Engineer: The target is a nucleotidyltransferase domain-containing protein from Chloroflexota, and the binder is an 85-residue minibinder.

Target sequence: MKAMALPRQTRARPRGFPPVAKTLPPAIERLVSELKPEKIILFGSYAYGEPTPDSDVDLLIVMRTRAKAIERYVAVSNILYPRDFPVDIIVKTPKEIKDAARKKSNFFLREIMAKGKVLYERPR

Starting binder: GLEEEIKRQKRLFKRHLREFREEASPLIQIFIDQLLATDSIPRMAEILASMRRAAQGSVKEMEEFIWAKFYYKFMLRKIRQAARQ

Predicted complex (target, then binder):
Amino acid sequence: MKAMALPRQTRARPRGFPPVAKTLPPAIERLVSELKPEKIILFGSYAYGEPTPDSDVDLLIVMRTRAKAIERYVAVSNILYPRDFPVDIIVKTPKEIKDAARKKSNFFLREIMAKGKVLYERPR
Amino acid sequence: GLEEEIKRQKRLFKRHLREFREEASPLIQIFIDQLLATDSIPRMAEILASMRRAAQGSVKEMEEFIWAKFYYKFMLRKIRQAARQ
Repeated sequence: MKAMALPRQTRARPRGFPPVAKTLPPAIERLVSELKPEKIILFGSYAYGEPTPDSDVDLLIVMRTRAKAIERYVAVSNILYPRDFPVDIIVKTPKEIKDAARKKSNFFLREIMAKGKVLYERPR
Repeated sequence: GLEEEIKRQKRLFKRHLREFREEASPLIQIFIDQLLATDSIPRMAEILASMRRAAQGSVKEMEEFIWAKFYYKFMLRKIRQAARQ
């Protein structure tokens, strides 16, 4: 993906790393190329909060997969290695997102889907 | 005022934790119970740091830690927004 609109919060730099605005786009390109996801969403401090030097970049990856959670995490971790920013990774399928939206206990996923910054969405 | 908004945000944080607890793994439930037992934001931060360390051996528990951290950071963000008014 060429130039993507990133939140101003990504101008901040994690401790020991360049600004997230420099390192995040190439990482998203690798994730898209390797995983063919439906959507990648940035949430947390770098999307709409106030990042500190110790803040992680929080990513939700929505992709169609039959893989179990550990396999999904390993795949993403391998693509992002070596890490160019501290990152927290959540991987969900579209069905898992839909099922979670019906539960009151999943305010977390509803808030991410509603307020997160969509960094990539598969074209139709 | 501000102090009333802080109390409201702590109550909301705890409500989300109780709802999340119903689906969390047993290890994470222990830390959620510790979070529910305090109103001290510095103590909550200490509990979350311990929770992260305990969760590192399991992808499922690490995801659950990320959920708890999200609720905590959401609470802090709302408090900071209220303090700027």

What is the site like?

Analyst: The target offers a largely hydrophobic patch around Phe43, Ile90, Phe107, Phe108 and Ile112, an acidic cluster of Asp56, Asp58 and Asp88, and a loop carrying Ser105 and Asn106. The binder meets it mainly with helix 4, helped by helices 1 and 3. All structures and binding changes here are computed, not measured. Each trial makes replacements in the binder and is compared with the best design so far, the reference.

Engineer: Take p.Glu19Pro/p.Arg52Tyr/p.Phe70Gln. Glu19 touches target Ser105, Arg52 forms salt bridges with Asp56 and Asp88, and Phe70 sits in the hydrophobic patch.

Analyst: The predicted effect is strongly negative, and no reliable placement emerges. A helix-breaking proline, a lost charge and a polar group in the patch could each contribute.

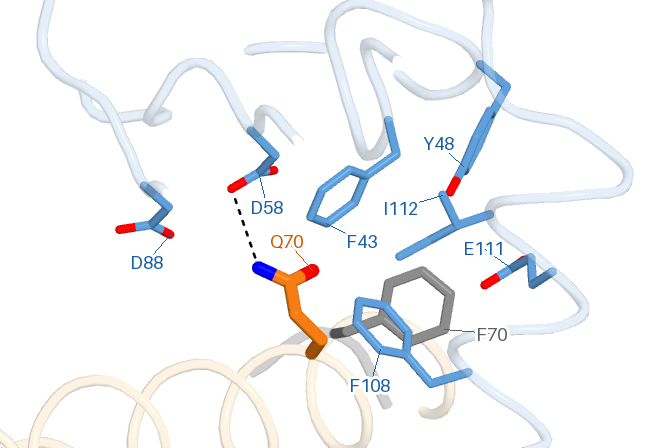
Binder p.Phe70Gln near target Phe43, Phe108 and Ile112, with the old side chain gray, the new one orange and target residues blue. The close-ups each come from a single predicted structure, whose polar contacts are dashed; some don't hold up in repeat predictions, and the text doesn't count them.

Engineer: And p.Glu19Asp/p.Arg52Gln/p.Tyr71Glu? Tyr71, on helix 4, lies against target Phe107 and Phe108 and hydrogen-bonds to the backbone of Ser105 and Phe108.

Analyst: It comes out far behind in the prediction, with its position uncertain. Glutamate probably suits those rings poorly, and glutamine cannot form salt bridges.

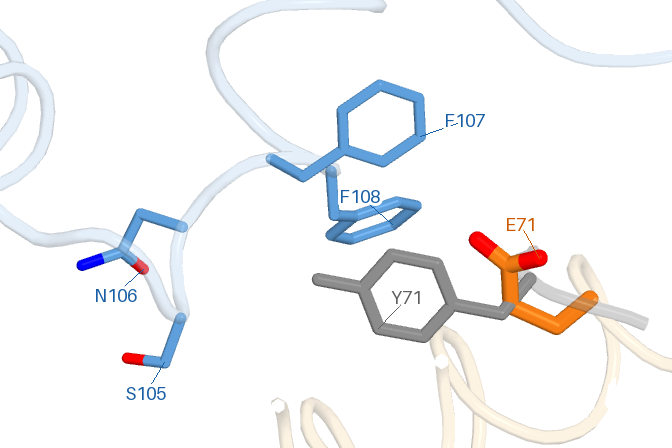
Binder p.Tyr71Glu beside target Ser105, Phe107 and Phe108.

Engineer: What about p.Glu23Asp/p.Tyr71Trp/p.Phe74Leu? Glu23, on helix 1, hydrogen-bonds to target Ser105, and Phe74 rests against Phe107 and Glu111.

Analyst: This is predicted to weaken binding, and the docking is unclear. The chemistry is broadly similar, so reach and shape may matter.

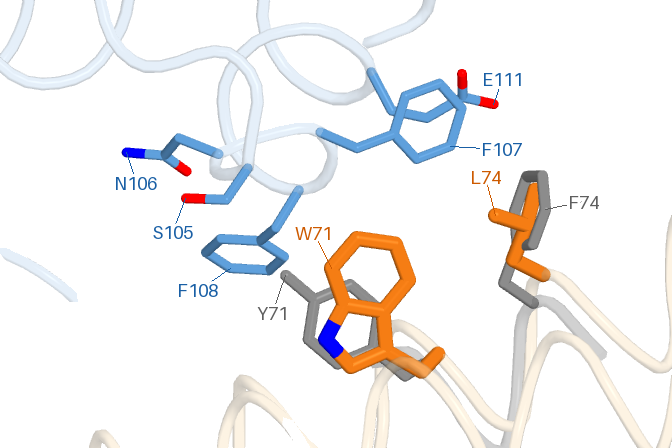
Binder p.Tyr71Trp/p.Phe74Leu near target Phe107, Phe108 and Glu111.

Engineer: Next is p.Phe20Tyr/p.Glu23Ala/p.Arg52Gln. Phe20 has no consistent partner on the target, while the other two reach Ser105 and the aspartates, respectively.

Analyst: The predicted effect is negative, without a dependable arrangement. Losing Glu23's hydrogen bond and Arg52's charge is a plausible cause.

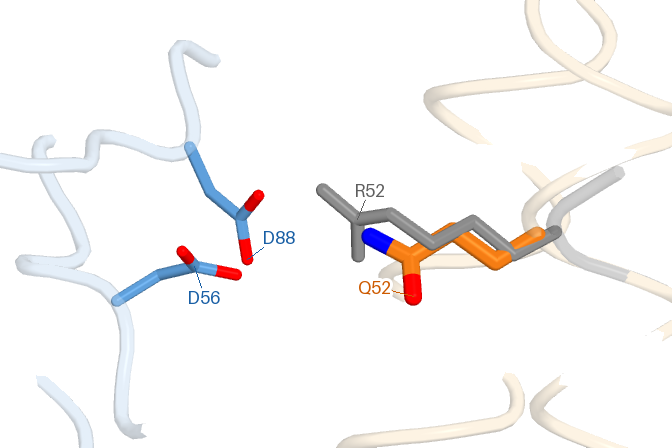
Binder p.Arg52Gln beside target Asp56 and Asp88.

Engineer: How does p.Glu23Val/p.Phe70Pro/p.Tyr71Glu fare? It replaces a partner of target Ser105 and two rings on the hydrophobic patch.

Analyst: It is predicted to weaken binding greatly, and its contacts cannot be trusted. Besides removing both rings, it puts proline within helix 4, which likely distorts it.

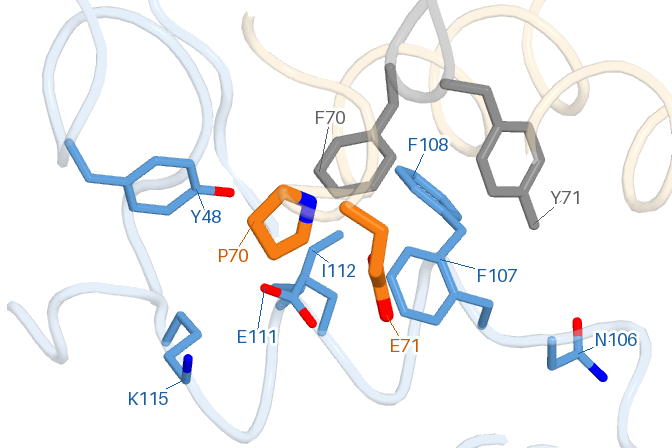
Binder p.Phe70Pro/p.Tyr71Glu, overlaid on the earlier design's pose, near target Phe107, Phe108 and Ile112.

Engineer: Consider p.Glu19Asn/p.Glu23His/p.Lys69Tyr. Both glutamates meet target Ser105, and Lys69, on helix 4, forms salt bridges with Asp56, Asp58 and Asp88.

Analyst: In the prediction it falls far behind and finds no clear seat. I suspect the aspartates need lysine's positive charge, though the helix 1 replacements could also hurt.

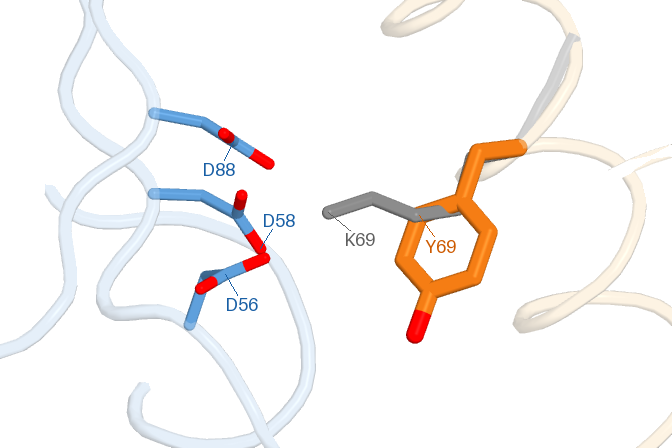
Binder p.Lys69Tyr, overlaid on the earlier design's pose, beside target Asp56, Asp58 and Asp88.

Engineer: Then p.Arg52Pro/p.Glu63Asp/p.Arg84Phe? The old residues form salt bridges: Arg52 with the target's aspartates, Glu63 with its Lys92, and Arg84 with its Glu50.

Analyst: The predicted effect is heavily negative, leaving the geometry unresolved. Both arginine charges disappear, proline may disturb helix 3, and aspartate may fall short of Lys92.

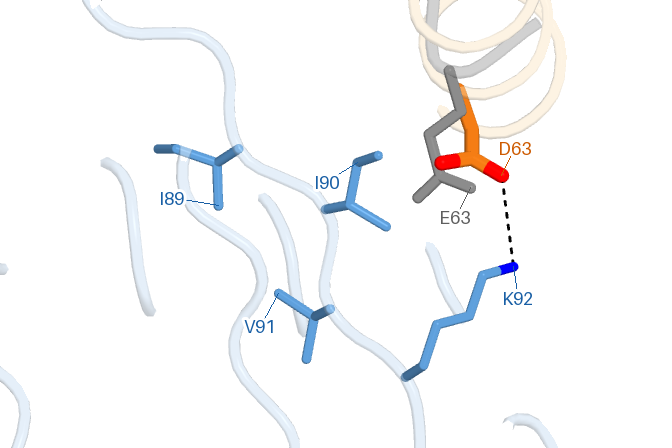
Binder p.Glu63Asp near target Ile90 and Lys92.

Engineer: What does p.Glu19Leu do? Glu19 lies on helix 1, against target Ser105.

Analyst: It is predicted to strengthen binding greatly and becomes the reference. Leu19 touches the same serine, so the contacts alone don't explain the gain. Perhaps leucine supports the helix while avoiding the cost of partly burying a charge.

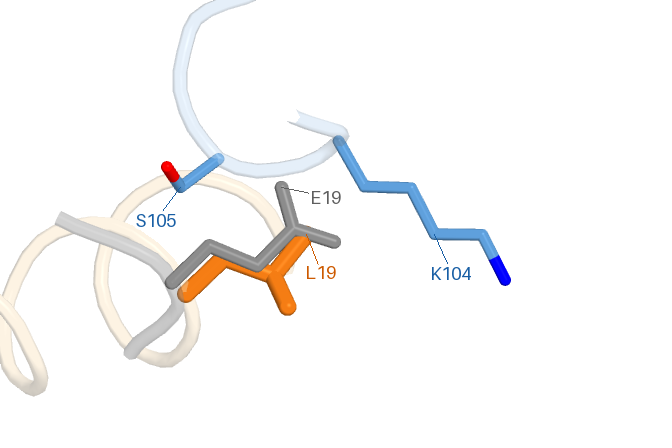
Binder p.Glu19Leu beside target Lys104 and Ser105.

Engineer: Now p.Leu19Ala/p.Arg77Tyr/p.Arg80Met. Leu19 touches target Ser105. On helix 4, Arg77 leans on target Tyr48, and Arg80 forms a salt bridge with Glu50.

Analyst: This comes out far behind in the prediction, with no trustworthy orientation. Alanine offers less surface and methionine cannot pair with Glu50; either could contribute.

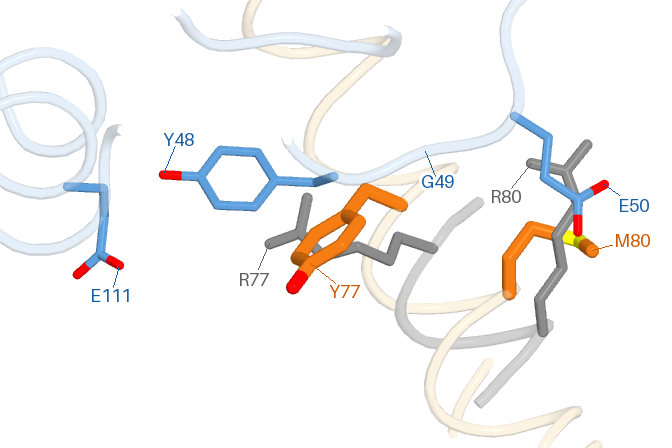
Binder p.Arg77Tyr/p.Arg80Met near target Tyr48 and Glu50.

Engineer: And p.Leu19Phe/p.Ile66Leu/p.Phe70Leu? Leu19 meets target Ser105; Ile66 contacts Phe43, Asp88, Ile90 and Phe108; and Phe70 contacts Phe43, Phe108, Glu111 and Ile112.

Analyst: The predicted effect is strongly negative, and the placement is doubtful. All three stay hydrophobic, which suggests that shape matters too.

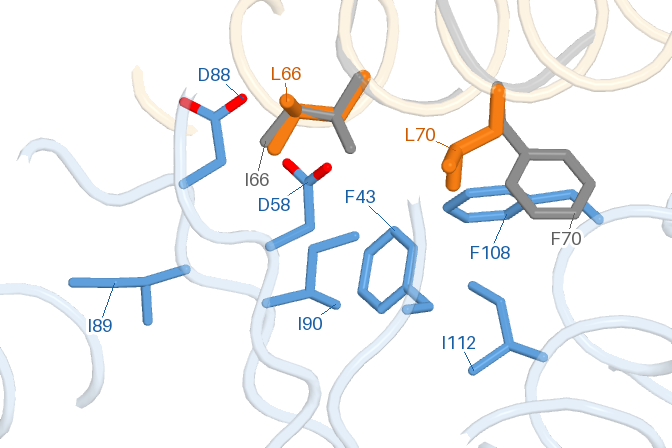
Binder p.Ile66Leu/p.Phe70Leu, overlaid on the earlier design's pose, near target Phe43, Ile90 and Phe108.

Engineer: What of p.Trp67Glu/p.Phe74Tyr/p.Ala83Lys, all on helix 4? Trp67 covers target Asn106 and Phe108, Phe74 meets Phe107 and Glu111, and Ala83 has no regular target contact.

Analyst: It comes out ahead in the prediction, and all three carry forward. Glu67 keeps only Phe108, Tyr74 keeps only Phe107, and Lys83 stays clear. Binder Phe70 gains contact with Phe107, but Ile66 loses Phe108, and Glu23 and Tyr71 lose their hydrogen bonds to Ser105. These contacts don't account for the improvement.

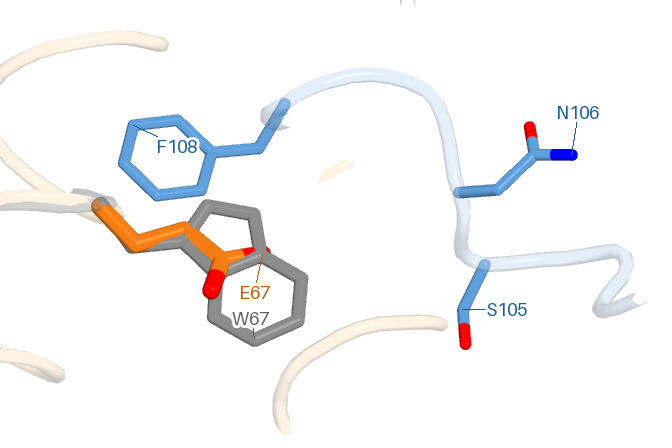
Binder p.Trp67Glu beside target Asn106 and Phe108.

Engineer: Next comes p.Ser58Asp/p.Glu61Leu/p.Glu67Arg. Ser58, in a loop, and Glu61, on helix 4, have no lasting target partners. Glu67 touches target Phe108.

Analyst: The predicted effect is positive, making this the reference. Arg67 lies against target Asn106 and Phe108 and hydrogen-bonds to the Ser105 backbone, while binder Asp58 and Leu61 remain unengaged. Glu23 and Tyr71 recover their bonds to Ser105 and Ile66 regains Phe108, though Glu23 loses a salt bridge with target Lys103. Arginine's reach and hydrogen-bond donors may suit this loop, but its share isn't isolated.

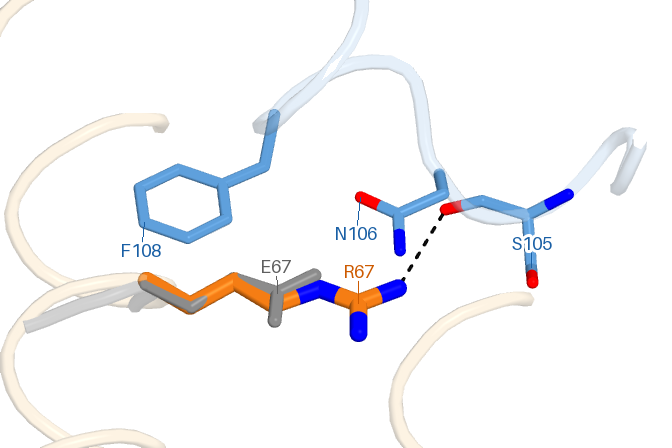
Binder p.Glu67Arg beside target Ser105, Asn106 and Phe108.

Engineer: How about p.Glu63Asp/p.Ile66Ala/p.Lys69Tyr? Glu63 meets target Ile90 and Lys92, Ile66 sits in the hydrophobic patch, and Lys69 pairs with target Asp58 and Asp88.

Analyst: Binding is predicted to weaken sharply, with no convincing fit. Shorter reach, a hydrophobic gap and a missing charge probably add up.

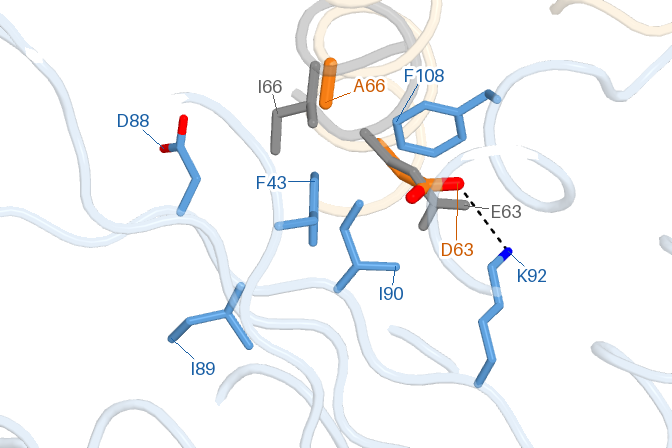
Binder p.Glu63Asp/p.Ile66Ala near target Phe43, Ile90 and Lys92.

Engineer: And p.Arg52Asn/p.Lys69Met/p.Tyr71His? Arg52 pairs with target Asp56, Lys69 with Asp58 and Asp88, and Tyr71 engages the Ser105 backbone, Phe107 and Phe108.

Analyst: It lands far behind in the prediction. The binder sits differently, and none of the new residues keeps a consistent target contact. Removing both charges from the acidic cluster may release that side.

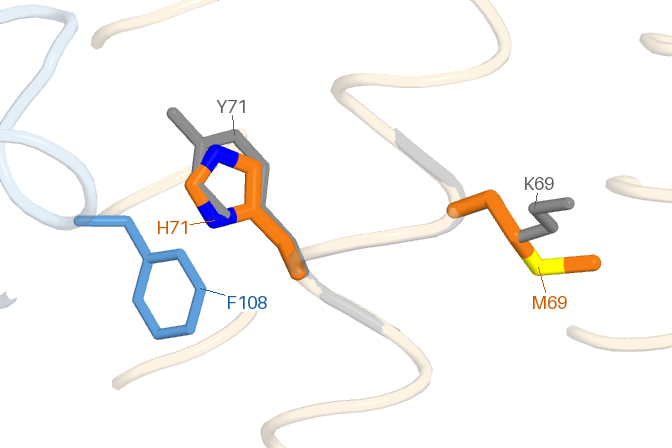
Binder p.Lys69Met/p.Tyr71His with target Phe108, the old binder overlaid on the new pose.

Engineer: Consider p.Pro42Glu/p.Gln56Ala/p.Tyr74Phe. Pro42, on helix 3, and Gln56, in a loop, make no regular target contact. Tyr74 now touches target Phe107 and Glu111.

Analyst: The predicted effect is about neutral, so the reference stays. Phe74 keeps those partners and the other two remain unengaged, suggesting that the ring matters more than its hydroxyl.

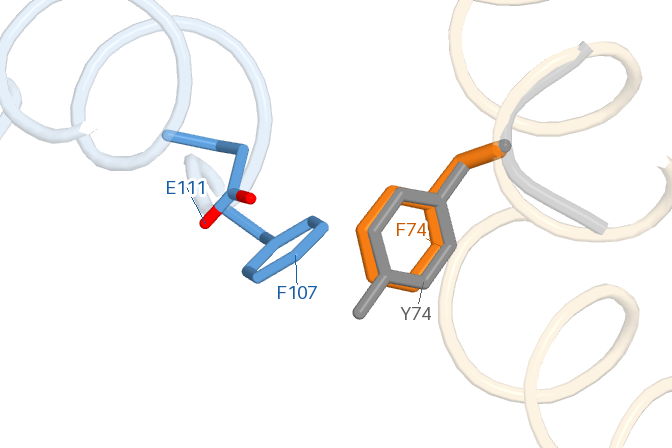
Binder p.Tyr74Phe beside target Phe107 and Glu111.

Engineer: What about p.Leu19Phe/p.Arg52His/p.Tyr71His? Leu19 touches target Ser105, Arg52 pairs with Asp56, and Tyr71 bonds to the Ser105 backbone beside Phe107 and Phe108.

Analyst: This is predicted to weaken binding. Phe19 still touches Ser105, and His71 keeps both rings but loses the hydrogen bond. His52 leaves the target, and binder Lys69 loses target Asp58. Histidine, shorter and mostly neutral, probably cannot maintain those polar links.

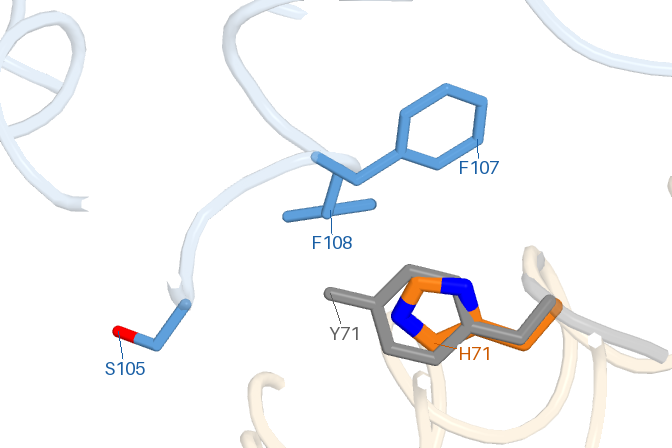
Binder p.Tyr71His beside target Ser105, Phe107 and Phe108.

Engineer: Which design is best overall?

Analyst: The one carrying p.Glu19Leu/p.Ser58Asp/p.Glu61Leu/p.Trp67Arg/p.Phe74Tyr/p.Ala83Lys. It comes out far ahead of the start in the prediction, with a confidently modelled interface.

Final binder: GLEEEIKRQKRLFKRHLRLFREEASPLIQIFIDQLLATDSIPRMAEILASMRRAAQGDVKLMEEFIRAKFYYKYMLRKIRQAKRQ

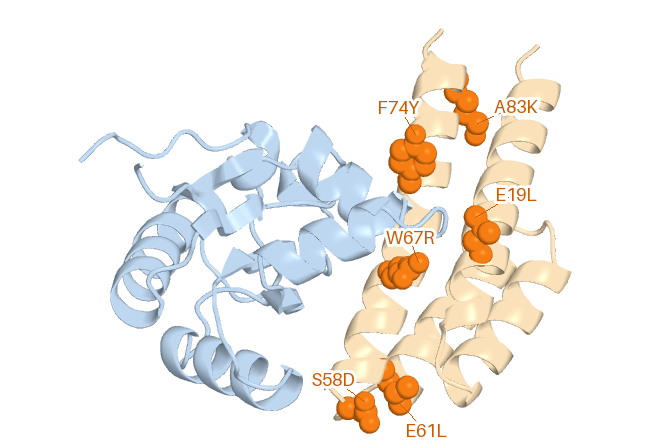
The whole final complex, with the target pale blue, the binder pale orange and side chains that differ from the start as orange spheres.

Engineer: So what does this target want from a binder?

Analyst: The predictions favor a well-fitted hydrophobic face on helix 4: Ile66, Phe70 and Tyr71 against the target's patch, with either phenylalanine or tyrosine at binder position 74. They favor positive Arg52 and Lys69 facing the target's aspartates. Along the target's Ser105 loop, they favor Leu19, the only replacement assessed alone, and hydrogen bonds from Glu23, Arg67 and Tyr71. The best design also keeps Glu63 on target Lys92, Arg77 on Tyr48, and Arg80 and Arg84 on Glu50.

They argue against prolines within the contacting helices, neutral residues facing the aspartates, and shrinking, reshaping or adding polarity to the hydrophobic face at 66, 70 and 71. Those warnings come from combined replacements, so each position's share remains uncertain.